# Designing a minibinder for a winged helix-turn-helix protein

The target was a winged helix-turn-helix domain-containing protein from Alphaproteobacteria.

Target sequence: MEKAANVVGMAHLQITLVLESGARIGPGKAALLESVQSTGSIAAAARAMDMDYKRAWLLIDSLNQSFKTPCVERVMGGAGGGSATLTPLGEEILARYRKLEIATRKIASADLAVLEKRATKEKRPKV

Starting binder: MTEKEKKDNILEGFMNYVMAKGDDPLGYIEEHAAELENFFRAALDDANYTFDELVADARELFSH

Modelled complex:
Amino acid sequence: MEKAANVVGMAHLQITLVLESGARIGPGKAALLESVQSTGSIAAAARAMDMDYKRAWLLIDSLNQSFKTPCVERVMGGAGGGSATLTPLGEEILARYRKLEIATRKIASADLAVLEKRATKEKRPKV
Amino acid sequence: MTEKEKKDNILEGFMNYVMAKGDDPLGYIEEHAAELENFFRAALDDANYTFDELVADARELFSH
Repeated sequence: MEKAANVVGMAHLQITLVLESGARIGPGKAALLESVQSTGSIAAAARAMDMDYKRAWLLIDSLNQSFKTPCVERVMGGAGGGSATLTPLGEEILARYRKLEIATRKIASADLAVLEKRATKEKRPKV
Repeated sequence: MTEKEKKDNILEGFMNYVMAKGDDPLGYIEEHAAELENFFRAALDDANYTFDELVADARELFSH
């Protein structure tokens, strides 16, 4: 089965928020937050995204280090088990990212359509 | 709830614990195996899950 992202899609923008503090929130971190929100688990989120678990965990840790409060609460657990859940800040960051993503894609759509008409998948000899 | 759900939750908590210990979680597991097994013993028994299975599942997470 082909990956959805590799087969069909409209031209689109990918945005990365770069804050003055140095914090960066791009499509990967946003998708990971969303997957954690839906699964309650970093392990499950990584599997859903076909992402290395260590990379997923470290991206979450990076988000948590980037802000004054954590974006994701990671519970160690024991008899009760572990979890990963978005904090109110994590939910706000995801919501603001998706809002900006939608807005920028609307602005870009006509220009991307023009460029798509110029694009090709064919390769030419290097010059 | 289910055995699978219990195992998944134990693995999630285990990984949150060992990942927080430093840059080499597999090395930490190897170095501290006896302590980790003792710490998770009750949860493992309740879920019909062995420490060897937990470590194997943890290693599988790092192979992808």

All structures and shifts in binding were computed predictions, unconfirmed by measurement.

## 1. E12T

In the starting binder, the initial reference, E12 on helix 1 hydrogen-bonded to target S41 and the backbone of I42 and A43. The threonine candidate underperformed in silico and was dropped. It had no reliable pose, perhaps because threonine is too short to reach those partners and lacks glutamate's charge.

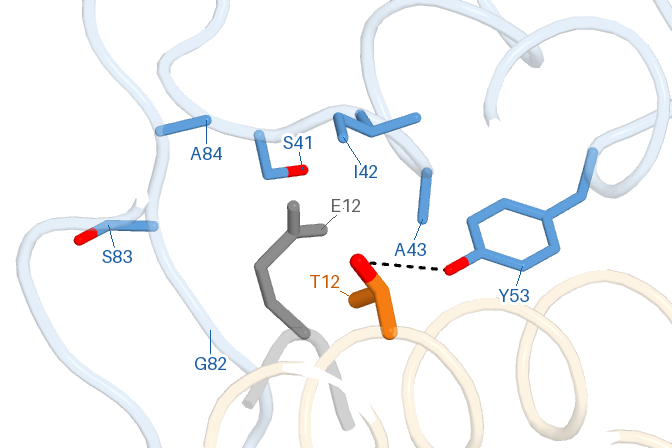
E12T near target S41, I42 and A43, with the old side chain gray, the new one orange and target residues blue. Throughout, dashed lines are the polar contacts of just the one model drawn; the text follows the consensus of the predictions, so the two can differ.

## 2. M19L

Binder M19, on helix 1, lay against target Y53, K54 and W57. Leucine outperformed it in silico by a wide margin, and this candidate became the reference.

L19 only grazed target W57 and R74, but the binder shifted. Its K4 formed a salt bridge with target D52, while its E5 and D8 met target R47 and Y53, respectively. Some contacts went, including a backbone hydrogen bond between binder N9 and target G82. The shorter, branched side chain probably helped by letting the whole helix settle differently.

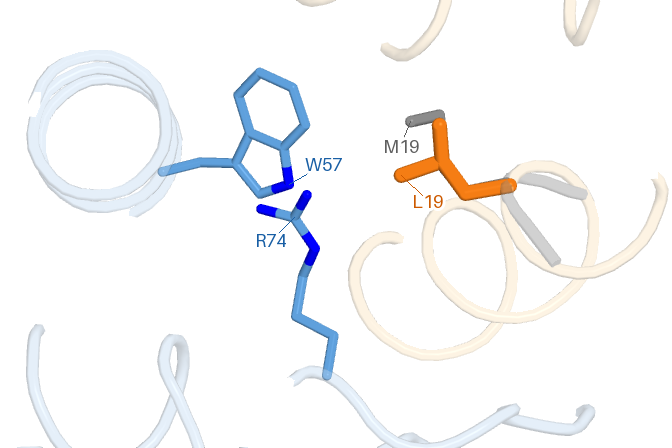
M19L near target W57 and R74, with the old binder laid onto the new pose.

## 3. L19M/D57E

Binder L19 brushed target W57 and R74, while D57, on binder helix 3, formed a salt bridge with target K54. The candidate greatly underperformed in silico. E57 held no steady contact, M19 returned to target Y53 and W57, and the pose shifted, undoing the gains at binder K4, E5 and D8. That reversal suggested methionine was responsible, although D57E may have contributed.

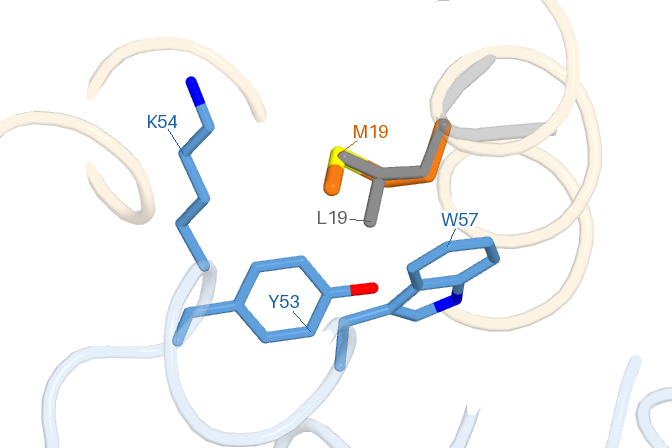
L19M near target Y53, K54 and W57, with the old binder laid onto the new pose.

## 4. E12V/G13N

Binder E12 hydrogen-bonded to target S41, I42 and A43, and its neighbor G13 skimmed the target's glycine-rich loop. In silico, the pair of changes underperformed badly. No dependable pose emerged. Valine's side chain cannot form hydrogen bonds, and asparagine may have crowded the loop, but their effects could not be separated.

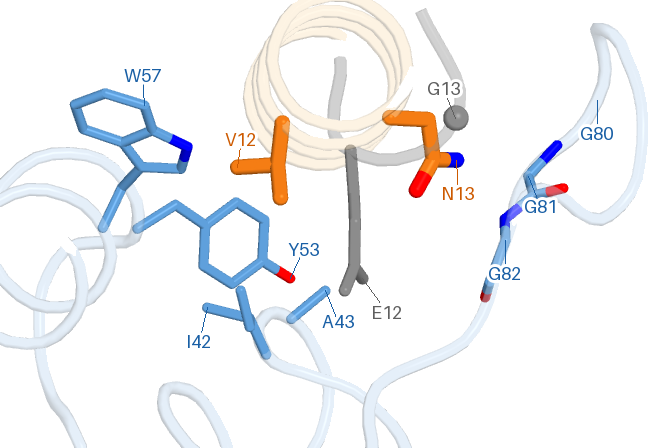
E12V/G13N near target I42, A43, G81 and G82.

## 5. E12Q

Besides making its hydrogen bonds, binder E12 rested against target Y53 and G82. Glutamine, similar in size but neutral, underperformed heavily in silico.

Q12 still bonded to the backbone of target I42 and A43 but lost S41, and binder N16 lost its bonds to the backbone of target V75 and S83. Charge probably mattered: I42 and A43 begin a target helix, where exposed backbone NH groups favor a carboxylate.

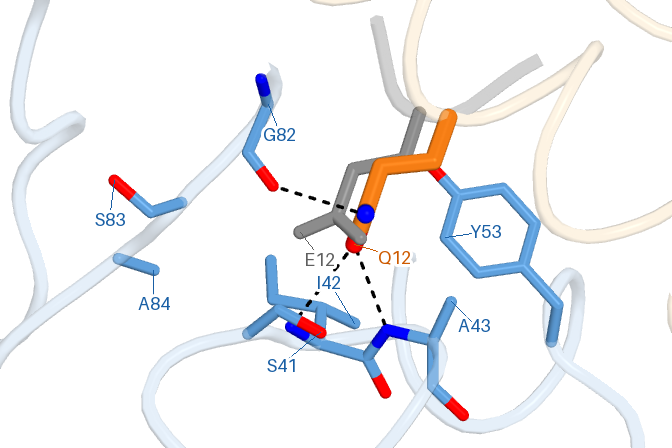
E12Q beside target S41, I42, A43 and G82.

## 6. D8W

Binder D8, on helix 1, touched target Y53. With tryptophan there, the candidate underperformed in silico. W8 reached both Y53 and K54 of the target, but the salt bridge from binder K4 to target D52 disappeared. The added packing apparently did not repay that loss.

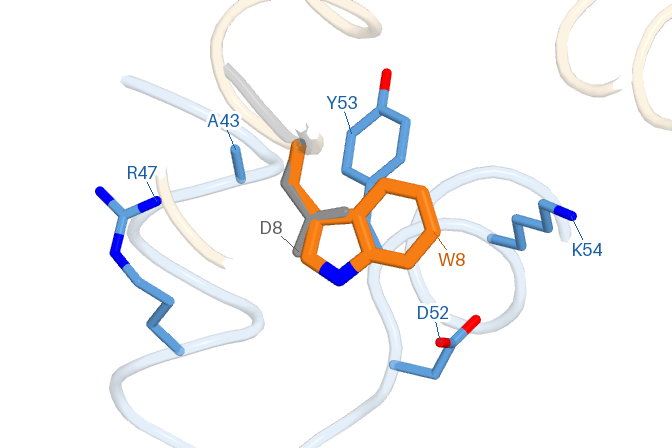
D8W near target D52, Y53 and K54.

## 7. L61W

On binder helix 3, L61 nestled against target K54, W57 and L58. The change to tryptophan underperformed sharply in silico. The binder could not be placed with confidence, suggesting that the large ring did not fit the space leucine had filled.

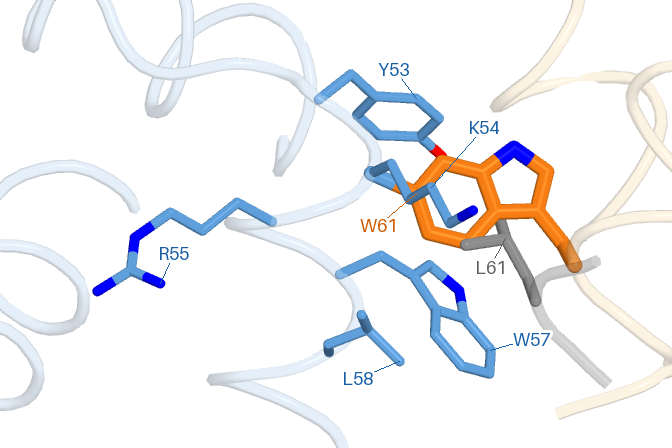
L61W near target K54, W57 and L58.

## 8. E5D/N9D

Both positions on binder helix 1 faced target R47, with E5 leaning on it and N9 hydrogen-bonding to it. This candidate outperformed the reference in silico and replaced it, carrying both changes forward alongside M19L.

D9 formed a salt bridge with target R47, and D5 added a hydrogen bond to it through the binder's backbone. Binder G13 also gained a backbone hydrogen bond with target G78, although binder N16 and Y17 lost some packing. Better pairing with the positive arginine was a likely reason, but neither change was tested alone.

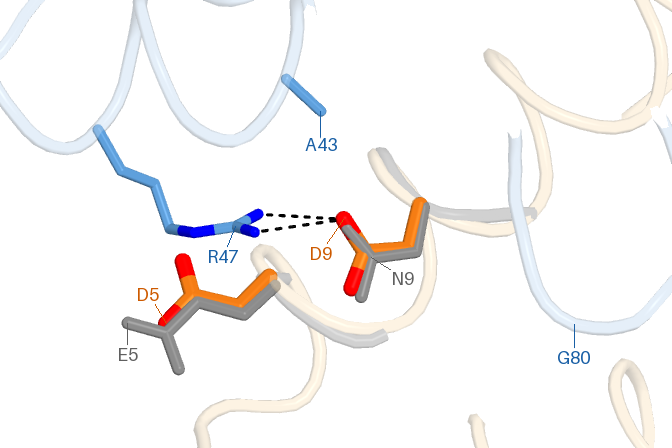
E5D/N9D near target A43, R47 and G80.

## 9. E60D

Binder E60, on helix 3, lay along target K54 and formed a salt bridge with it. Aspartate roughly matched the reference in silico, and E60 stayed. D60 gave up the packing but kept the bridge, so side-chain length seemed to matter little.

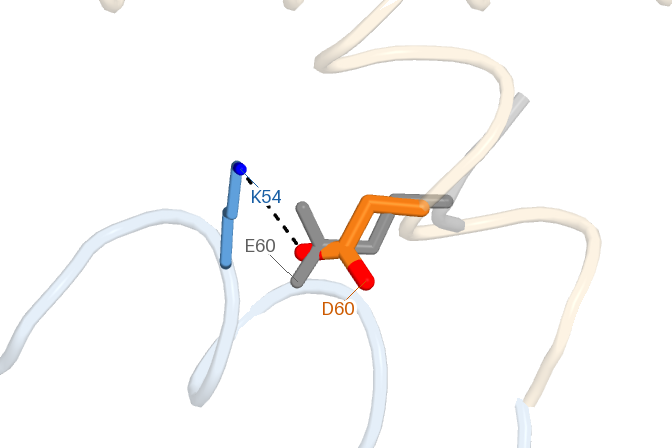
E60D beside target K54.

## 10. M15W

Binder M15, on helix 1, sat against target W57. Tryptophan underperformed in silico by a large margin. W15 still met W57, but binder A43 lost target A79, and binder L61 lost target L58. The rigid ring may have disturbed packing that flexible methionine allowed.

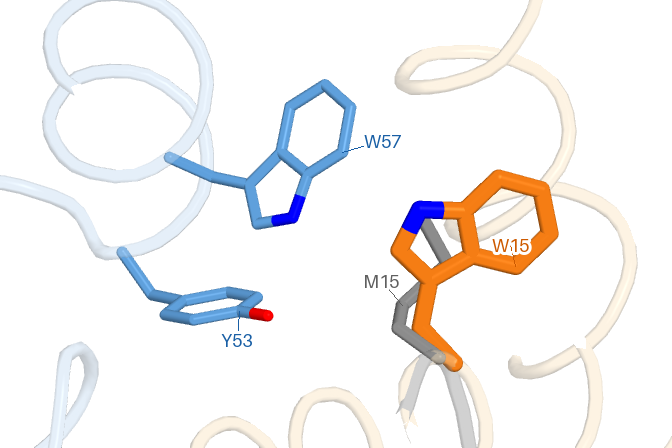
M15W near target Y53 and W57.

## 11. L11A

Binder L11, on helix 1, contacted target Y53. The alanine candidate came out about level in silico and was not adopted. A11 still reached Y53. Binder G13 lost its bond to target G78, while new contacts included binder A20 with target M76 and binder F62 with target W57. Leucine's bulk appeared dispensable here.

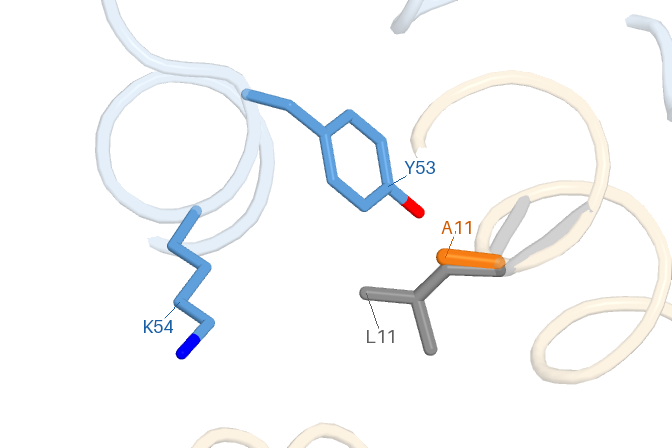
L11A near target Y53 and K54.

## 12. E12W/F40S

Binder E12 bonded to target S41, I42 and A43, while F40, on binder helix 2, covered target G78 and A79. Together the changes underperformed severely in silico. The candidate had no trustworthy pose. Losing the carboxylate, losing the ring against the loop, or both could have explained it.

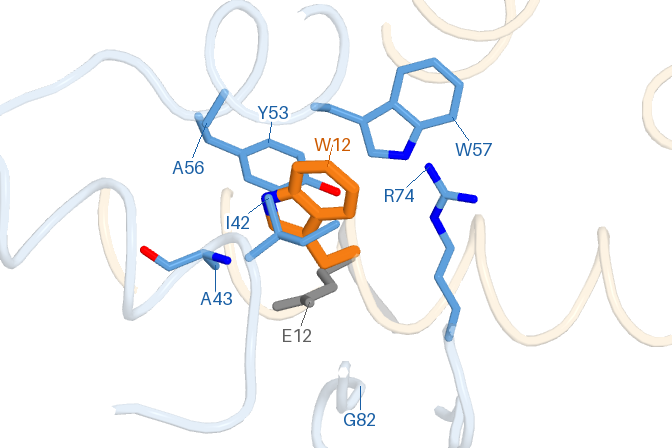
E12W near target I42, A43 and Y53, with the candidate laid onto the reference pose.

## 13. E12W/F39G

Here the same change at binder E12 accompanied one at F39, a helix 2 residue that lightly touched target G78 and A79. In silico, this candidate also greatly underperformed. Its placement was uncertain. The missing glutamate was again a plausible cause, though glycine could also have destabilized helix 2.

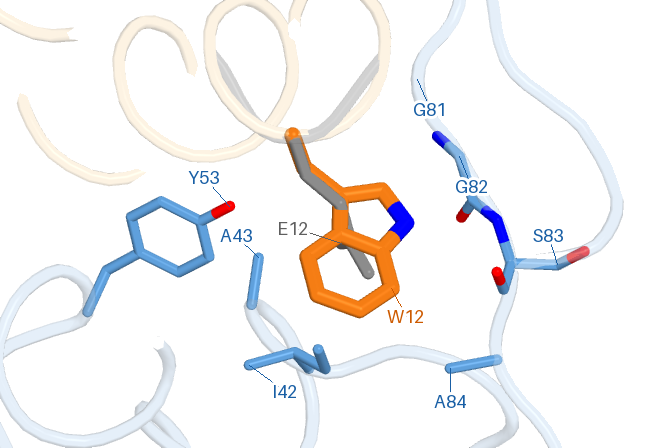
E12W near target I42, A43 and G82, with the candidate laid onto the reference pose.

## 14. Y17T/H64W

Binder Y17, on helix 1, rested on target G77, and the binder's terminal H64 touched target L58. The candidate underperformed heavily in silico. T17 only brushed target M76 and G77, and W64 found no lasting partner. Binder G13 lost its bond to target G78, and binder F40 its packing there. A looser hold on the loop may have mattered, but neither change was isolated.

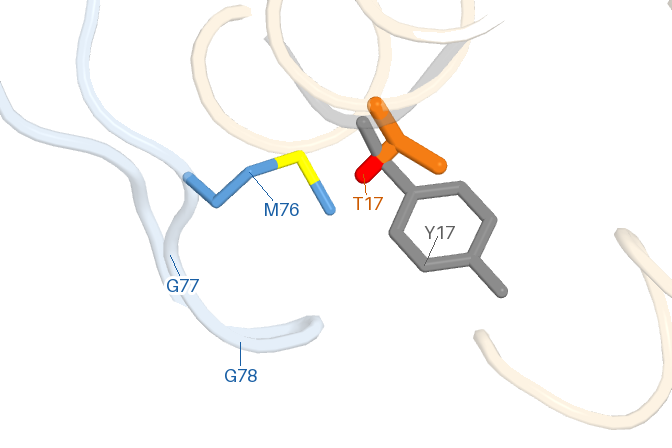
Y17T near target M76, G77 and G78.

## 15. E12A

Binder E12 bonded to target S41 and the start of the adjoining helix. Alanine underperformed it in silico by a wide margin. A12 retained only a contact with target Y53. Like the threonine and glutamine candidates, this suggested that the site needed both reach and negative charge.

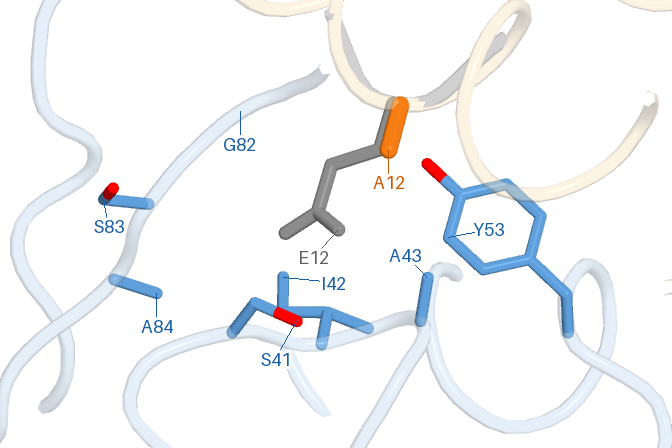
E12A near target S41, I42, A43 and Y53.

## 16. D9N/L61F

Binder D9 paired with target R47, and binder L61 fitted against target K54, W57 and L58. Changing both underperformed sharply in silico.

N9 made a hydrogen bond in place of the salt bridge, and F61 traded target L58 for Y53. Despite some gains elsewhere, binder K4 lost target D52, and binder G13 and Y17 lost contacts with the loop. Either the missing charge or the bulkier ring could have been responsible.

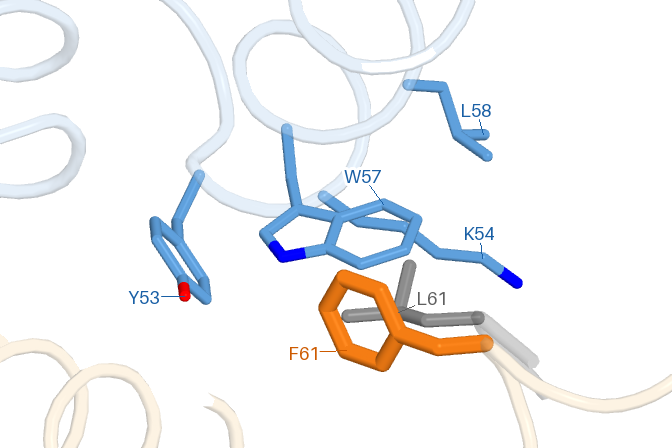
L61F near target Y53, K54, W57 and L58.

## 17. F40R/H64D

Binder F40 lay over target G78 and A79, and binder H64 met target L58. The candidate underperformed in silico, leaving the reference in place. Neither new residue kept a steady contact, and binder G13, Y17 and A43 lost contacts with the target loop. Charged side chains probably suited these uncharged surfaces poorly, though each change's share was unknown.

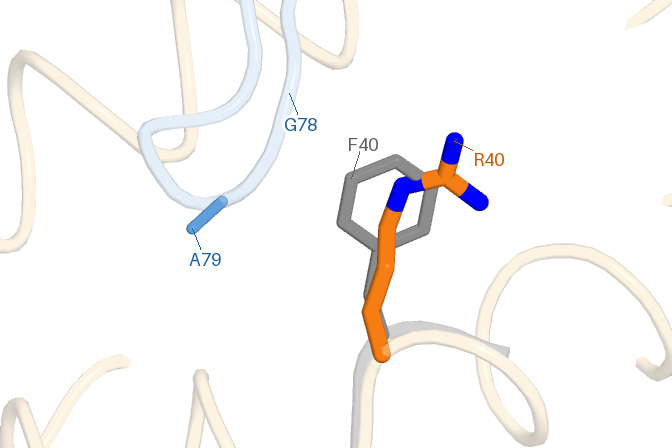
F40R near target G78 and A79.

## What the predictions favored

The best design was candidate 8, carrying E5D/N9D/M19L. It far outperformed the starting binder in silico, with a confidently predicted interface.

Final binder: MTEKDKKDDILEGFMNYVLAKGDDPLGYIEEHAAELENFFRAALDDANYTFDELVADARELFSH

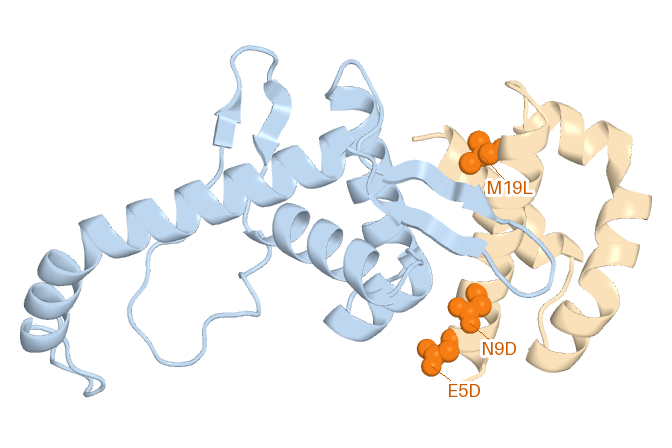
The final complex, with the target pale blue, the binder pale orange and side chains that differ from the start as orange spheres.

Binder helix 1 carried much of the interface. The predictions most consistently favored glutamate at position 12, bonded to target S41 and the backbone of I42 and A43. They also favored leucine over methionine at 19, and aspartates at 5 and 9, taken together, facing target R47.

On binder helix 3, they favored leucine at 61 against target K54, W57 and L58, with acidic residues at binder 57 and 60 pairing with that lysine. Aspartate was tolerated at binder 60, as was alanine at 11. Binder G13, Y17 and F40 lined the target's glycine-rich loop and seemed worth keeping, though none was changed alone.

The predictions argued against replacing the binder's E12, even with glutamine, and against tryptophan at binder positions 8, 15 or 61, where smaller side chains fared better.